Engineer: The target is phosphoribosyl-ATP pyrophosphatase from Chloroflexota.

Target sequence: MRDILDELGEVIETRKRCPTPGSYTARLLANGDEILKKVGEEAVEVILAGKGQSDQRVIEEAADLLYHLLVLLAYRGLSLDDVRAELARRRH

Starting nanobody: EVQLLESGGGEVQPGGSLRLSCAASGFTFSDYMMSWYRQAPGKQREWVSEISKSGSTSYAESVKGRFTISRDNAKNTLYLQMSSLRAEDTAVYYCAKPVGEYPINDEYHWGQGTLVTVKP

Folding the sequences together gives this model.
Amino acid sequence: MRDILDELGEVIETRKRCPTPGSYTARLLANGDEILKKVGEEAVEVILAGKGQSDQRVIEEAADLLYHLLVLLAYRGLSLDDVRAELARRRH
Amino acid sequence: EVQLLESGGGEVQPGGSLRLSCAASGFTFSDYMMSWYRQAPGKQREWVSEISKSGSTSYAESVKGRFTISRDNAKNTLYLQMSSLRAEDTAVYYCAKPVGEYPINDEYHWGQGTLVTVKP
């Protein structure tokens, strides 16, 4: 059974193939520098949440970072499966 | 119960300036990115600008250098400072709040809009 990250990956790929005017994800996919900016911003938010905010805030910021990482992967023609394969390789 | 109320629109000459405000209520304003959209007569609604929770800003190419988005989290208010206005900026301007923390499904709560008219 596919999880929510795989479902989000499909939504992002749909926005890449069939851009909807005004779509947040489509705007990100049209400008790689914006994607990189968002990844950096969410990484900082995760750090701040982990240092001194609630567990719920950590979860929210981690989810935000994960979403933008999925967008970056799609922008580069990659998927979460590529990351899973790399992580599996490292376990050997 | 999400409410977004835009104000500050009006008529202005080319090259003029206006400042739009959006009063927000019914949600924790500081937890959300916020955006401005606009819709000219006979056109689709188009994205203008957005500001992240932390204050990082992005702009449509057509307004870069002329418009400045900002937020005051203590007042639950979003702003758009518009300068060097042109006839093509004539539109109804909308404040937009994503339904989730990011609009991954392209779902927004919209305000009522405020009209900006740039007259020759």

Analyst: The structures and binding changes are all computed predictions for each mutant, not measurements.

Engineer: What does S58->D in the binder's CDR2 do?

Analyst: It is predicted to impair binding. S58 hydrogen-bonds to target E34 and K37. The mutant cannot be placed reliably, but aspartate may be repelled by E34.

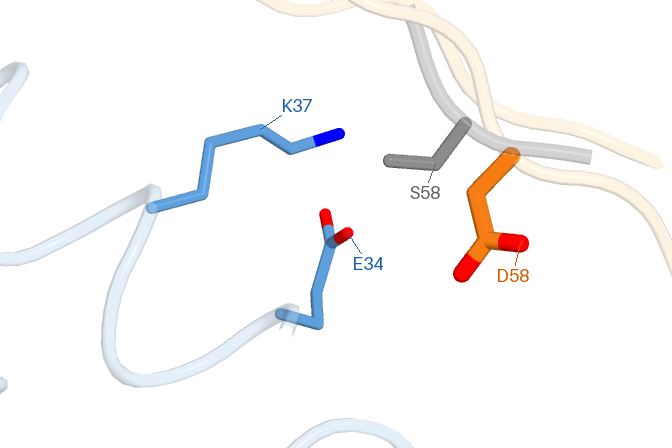
S58->D, with the old side chain gray, the new one orange, and target E34 and K37 blue. In every panel, a dashed line is a polar contact in that particular model; the description keeps to bonds found in a majority of the models.

Engineer: And D106->E in CDR3?

Analyst: This is also predicted to impair binding. Glutamate keeps the hydrogen bonds to target S23 and the Y24 backbone but loses the salt bridge to R15, suggesting that the acid's length matters. Binder S58 also loses its bond to target K37.

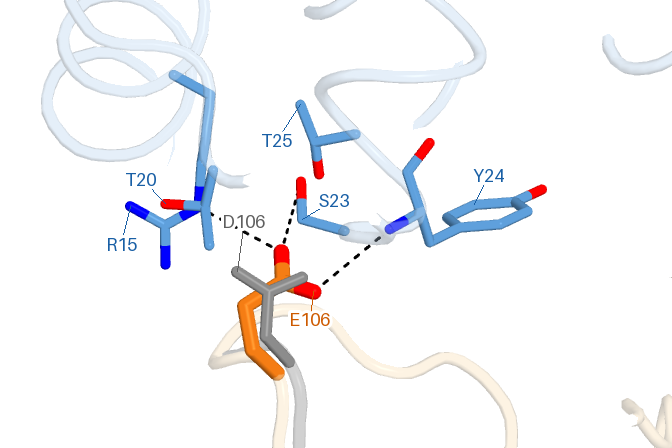
D106->E beside target R15, S23 and Y24.

Engineer: What about S54->T in CDR2?

Analyst: Predicted binding is about the same. Either small hydroxyl side chain only grazes target E45.

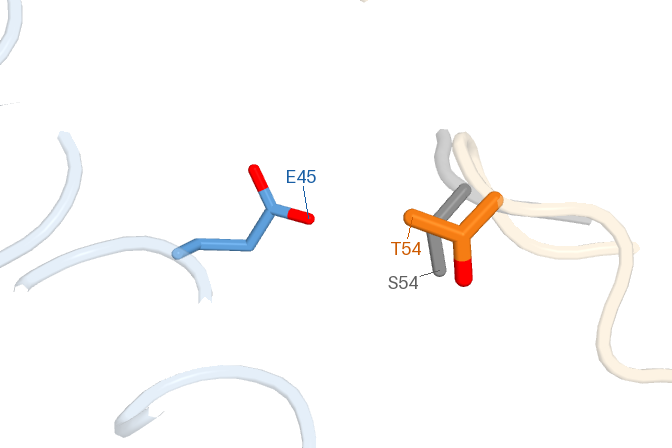
S54->T beside target E45.

Engineer: How does E50->V in CDR2 fare?

Analyst: It is predicted to impair binding severely. E50 forms salt bridges with target R27 and K38. No dependable pose emerges with valine, which probably leaves those positive charges without a partner.

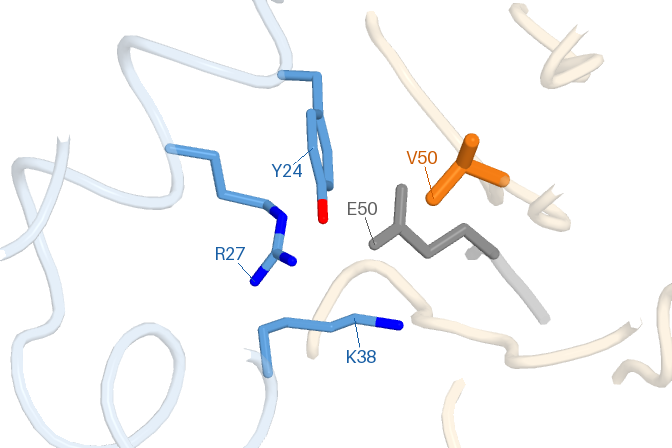
E50->V with target Y24, R27 and K38.

Engineer: And I104->N in CDR3?

Analyst: The prediction is impaired binding. I104 rests against target Y67. The mutant's placement is uncertain, but a polar amide is probably a poor substitute against that ring.

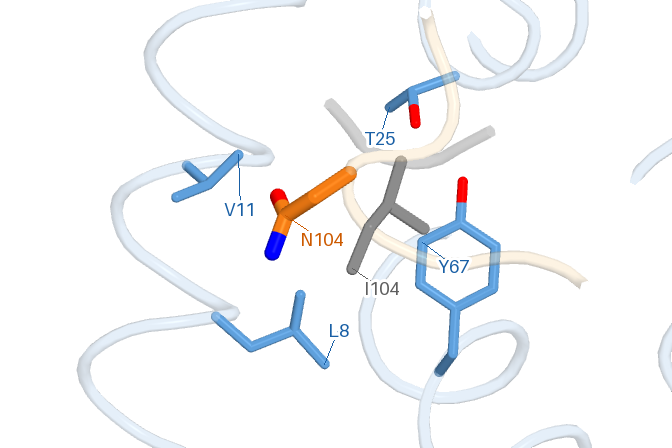
I104->N with target L8, V11 and Y67.

Engineer: What happens with T57->Y in CDR2?

Analyst: Modelled binding hardly changes. This position hydrogen-bonds to target K37 through its backbone, which tyrosine preserves. Binder S58 loses its bonds to target E34 and K37, so those seem dispensable.

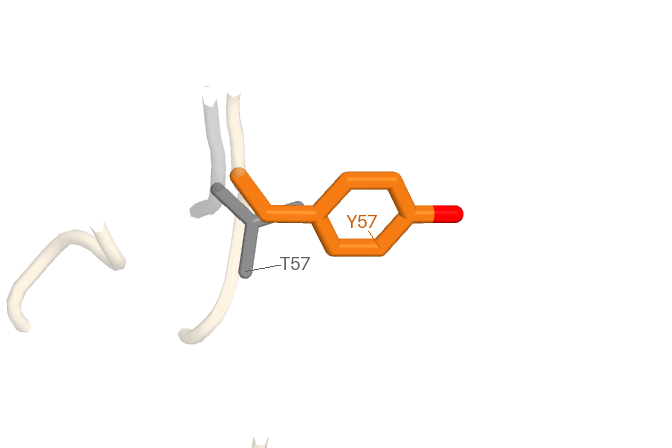
T57->Y, with no target residue near enough to draw.

Engineer: What about P103->I in CDR3?

Analyst: It is predicted to impair binding. P103 lies against target Y24, and the mutant has no trustworthy pose. Proline restricts the backbone, so it may help shape the loop.

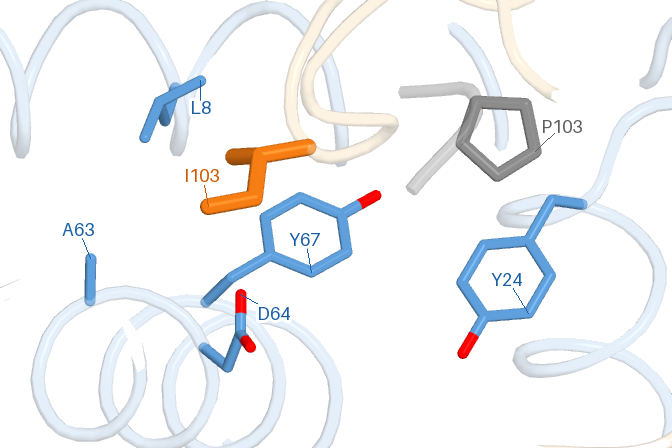
P103->I laid onto the earlier design's pose, with target Y24, D64 and Y67.

Engineer: And Y108->D, also in CDR3?

Analyst: That mutation is predicted to impair binding greatly. Y108 only brushes target G22, Y24 and R27, and the mutant cannot be positioned with confidence. Such light contacts do not explain so large a loss.

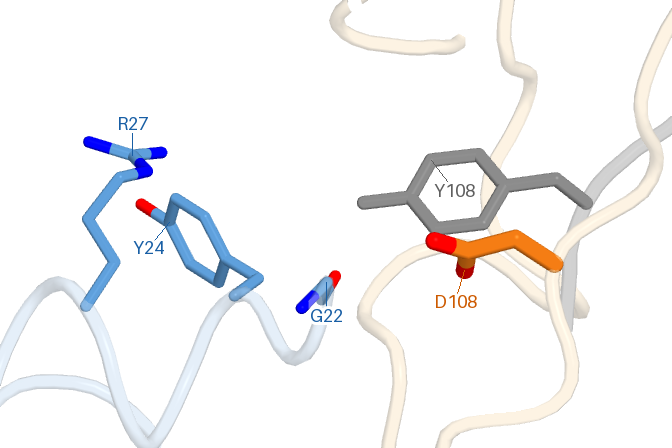
Y108->D near target G22, Y24 and R27.

Engineer: What does E101->P in CDR3 do?

Analyst: It leaves predicted binding about level. E101 sits near the like charges of target E60 and D64. Proline removes that mismatch but scarcely reaches D64, while binder E50 now lies near another acid, target E34.

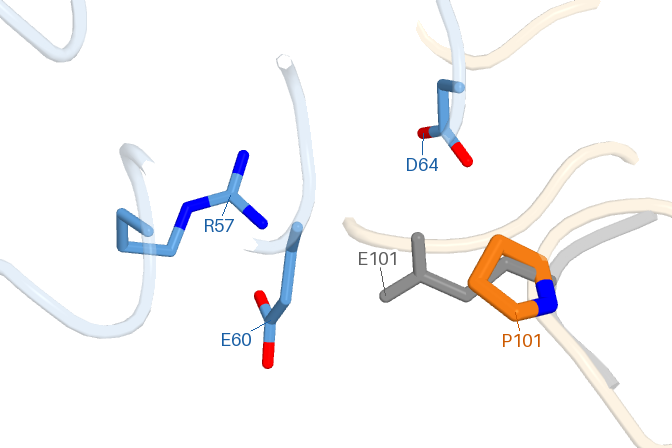
E101->P with target R57, E60 and D64.

Engineer: And its neighbour, Y102->F?

Analyst: No real change is predicted. Y102 packs against target Y24, E42, D64 and H68 and hydrogen-bonds to E42. Phenylalanine contacts D64, Y67 and H68 without that bond, so the hydroxyl appears unnecessary.

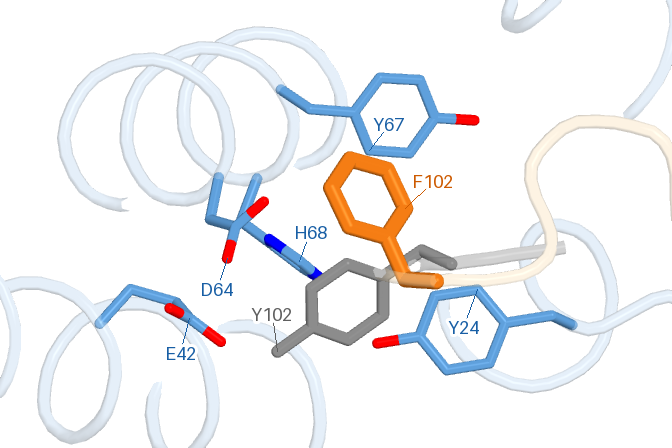
Y102->F among target Y24, E42, D64, Y67 and H68.

Engineer: How about E101->Y?

Analyst: Binding is expected to stay much the same. Tyrosine removes the negative charge, touches target E60 and hydrogen-bonds to it, while binder S58 loses its bond to target K37. The starting nanobody remains the best design so far.

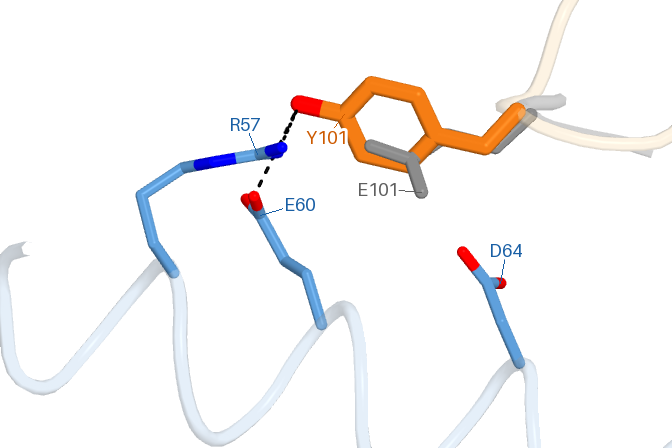
E101->Y with target R57, E60 and D64.

Engineer: And E101->R?

Analyst: This is predicted to improve binding. Arginine forms salt bridges with target E60, E61 and D64. It lies near the positive target R57, though binder K53 no longer does. Since proline and tyrosine also remove the acid without benefit, the gain likely comes from pairing with the acidic patch. R101 is carried forward.

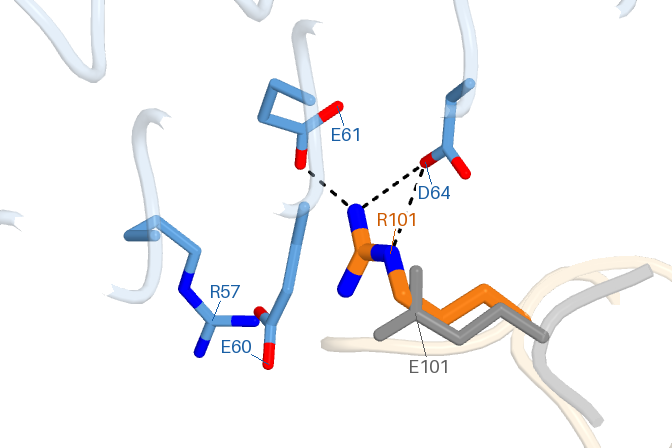
E101->R with target R57, E60, E61 and D64.

Engineer: On that background, what does I104->D do?

Analyst: It is predicted to impair binding. Aspartate gives up target Y67 for contact with V11 and a salt bridge to R15. Binder Y102 shifts its packing from target E42 to Y67, and binder P103 loses target Y24. As with asparagine, a polar group seems unable to replace the hydrophobic contact, even with a salt bridge.

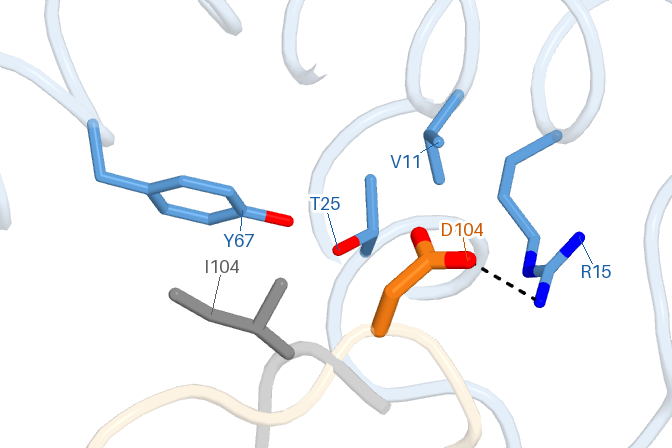
I104->D with target V11, R15 and Y67.

Engineer: What about S54->R?

Analyst: Binding is predicted to improve. Serine hardly reaches target E45, whereas arginine lies against it and forms a salt bridge, although binder K53 loses its bridge to target D64. Length and positive charge probably supply what threonine lacks. The best design so far now carries S54->R + E101->R.

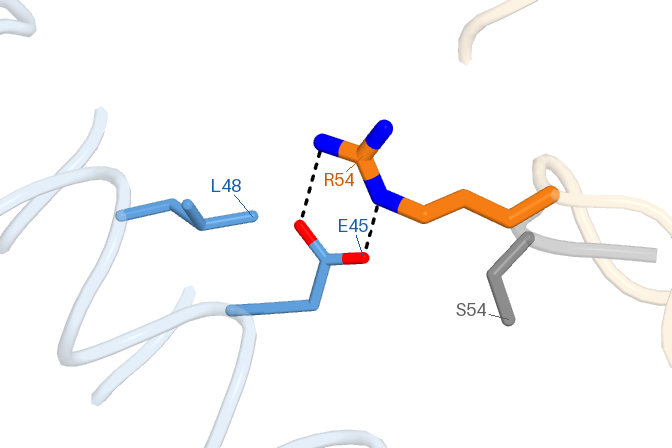
S54->R beside target E45 and L48.

Engineer: How does P103->I fare with those arginines present?

Analyst: Again it is predicted to impair binding. Isoleucine keeps the contact with target Y24 and adds H68, but the binder loses contacts elsewhere: D31's salt bridge to target R57, Y37's hydrogen bond to target R27 and K53's packing against target E45. Proline may help seat the wider interface.

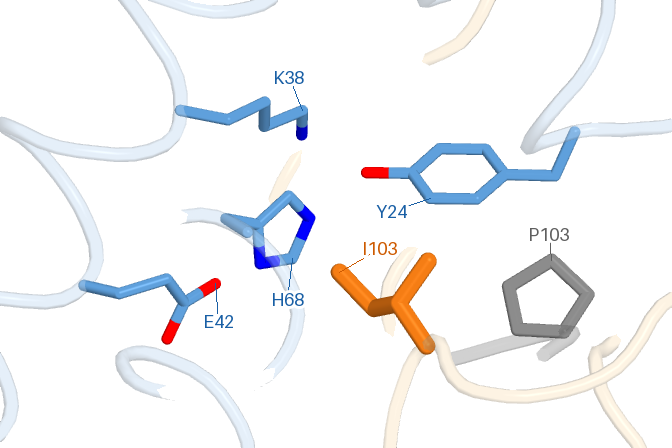
P103->I, with the old binder laid onto the new pose, near target Y24, K38, E42 and H68.

Engineer: And R101->H?

Analyst: Predicted binding is roughly unchanged. Histidine still packs against target E60 and D64, with a hydrogen bond to D64 replacing arginine's salt bridges, and binder D31 loses its bridge to target R57. A polar bond to D64 may therefore be enough without a full charge. The best design so far keeps R101.

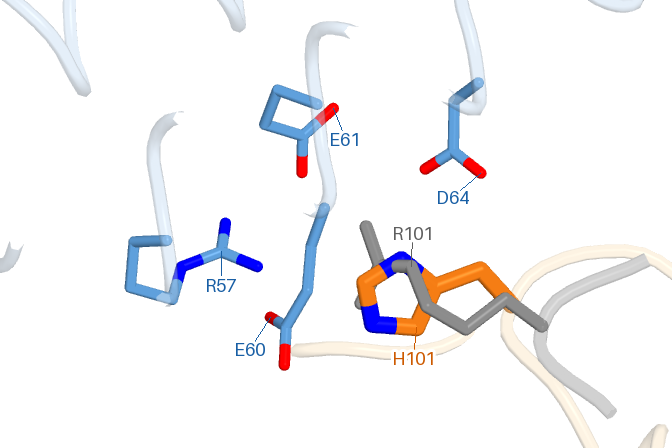
R101->H with target R57, E60, E61 and D64.

Engineer: What does Y102->I do?

Analyst: It is predicted to improve binding, and it is kept. Isoleucine retains target Y24, D64 and H68, drops E42 and adds Y67. Binder I104 gains target L8, while binder S58 loses its bonds to target E34 and K37. Phenylalanine is also nonpolar yet brings no gain on the starting design, so the smaller, branched shape may be what fits.

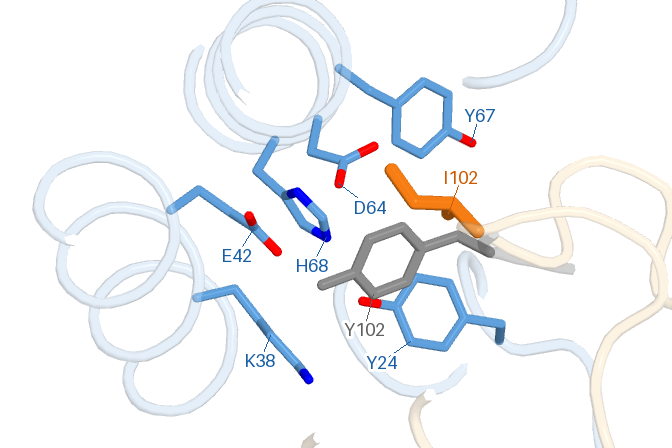
Y102->I among target Y24, E42, D64, Y67 and H68.

Engineer: Which design is best overall?

Analyst: The one with S54->R + E101->R + Y102->I, which is predicted to bind far better than the start and has a confidently modelled interface.

Final sequence: EVQLLESGGGEVQPGGSLRLSCAASGFTFSDYMMSWYRQAPGKQREWVSEISKRGSTSYAESVKGRFTISRDNAKNTLYLQMSSLRAEDTAVYYCAKPVGRIPINDEYHWGQGTLVTVKP

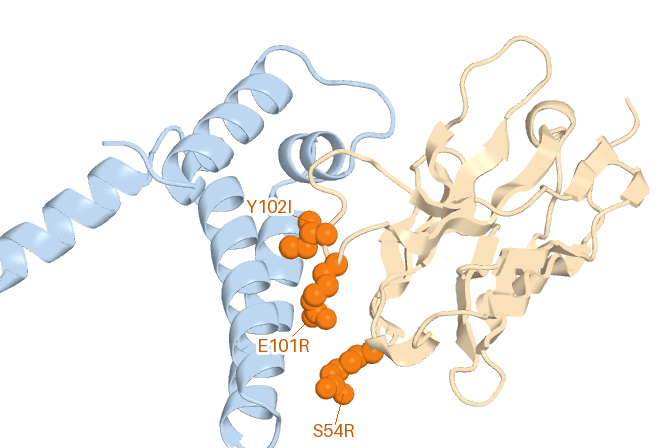
The final complex, with the target pale blue, the binder pale orange and the side chains that differ from the start as orange spheres.

Engineer: So what does this target want from a binder?

Analyst: The predictions favor matching its charged patches. Its acidic helix surfaces suit arginine at binder position 54, facing target E45, and arginine or histidine at 101, facing target E60 and D64. Its basic residues suit acids: binder E50 for target R27 and K38, and the short D106 for target R15.

They also favor nonpolar packing from binder I102, P103 and I104 around target Y24, Y67 and H68. Binder M33 adds contact with target Y24, and framework Y37 and W47 meet target R27. Binder position 57 bonds through its backbone and tolerates tyrosine.

In the binder, the predictions argue most strongly against valine at 50 and aspartate at 108. They also disfavor aspartate at 58, isoleucine at 103, small polar residues at 104 and a longer acid at 106.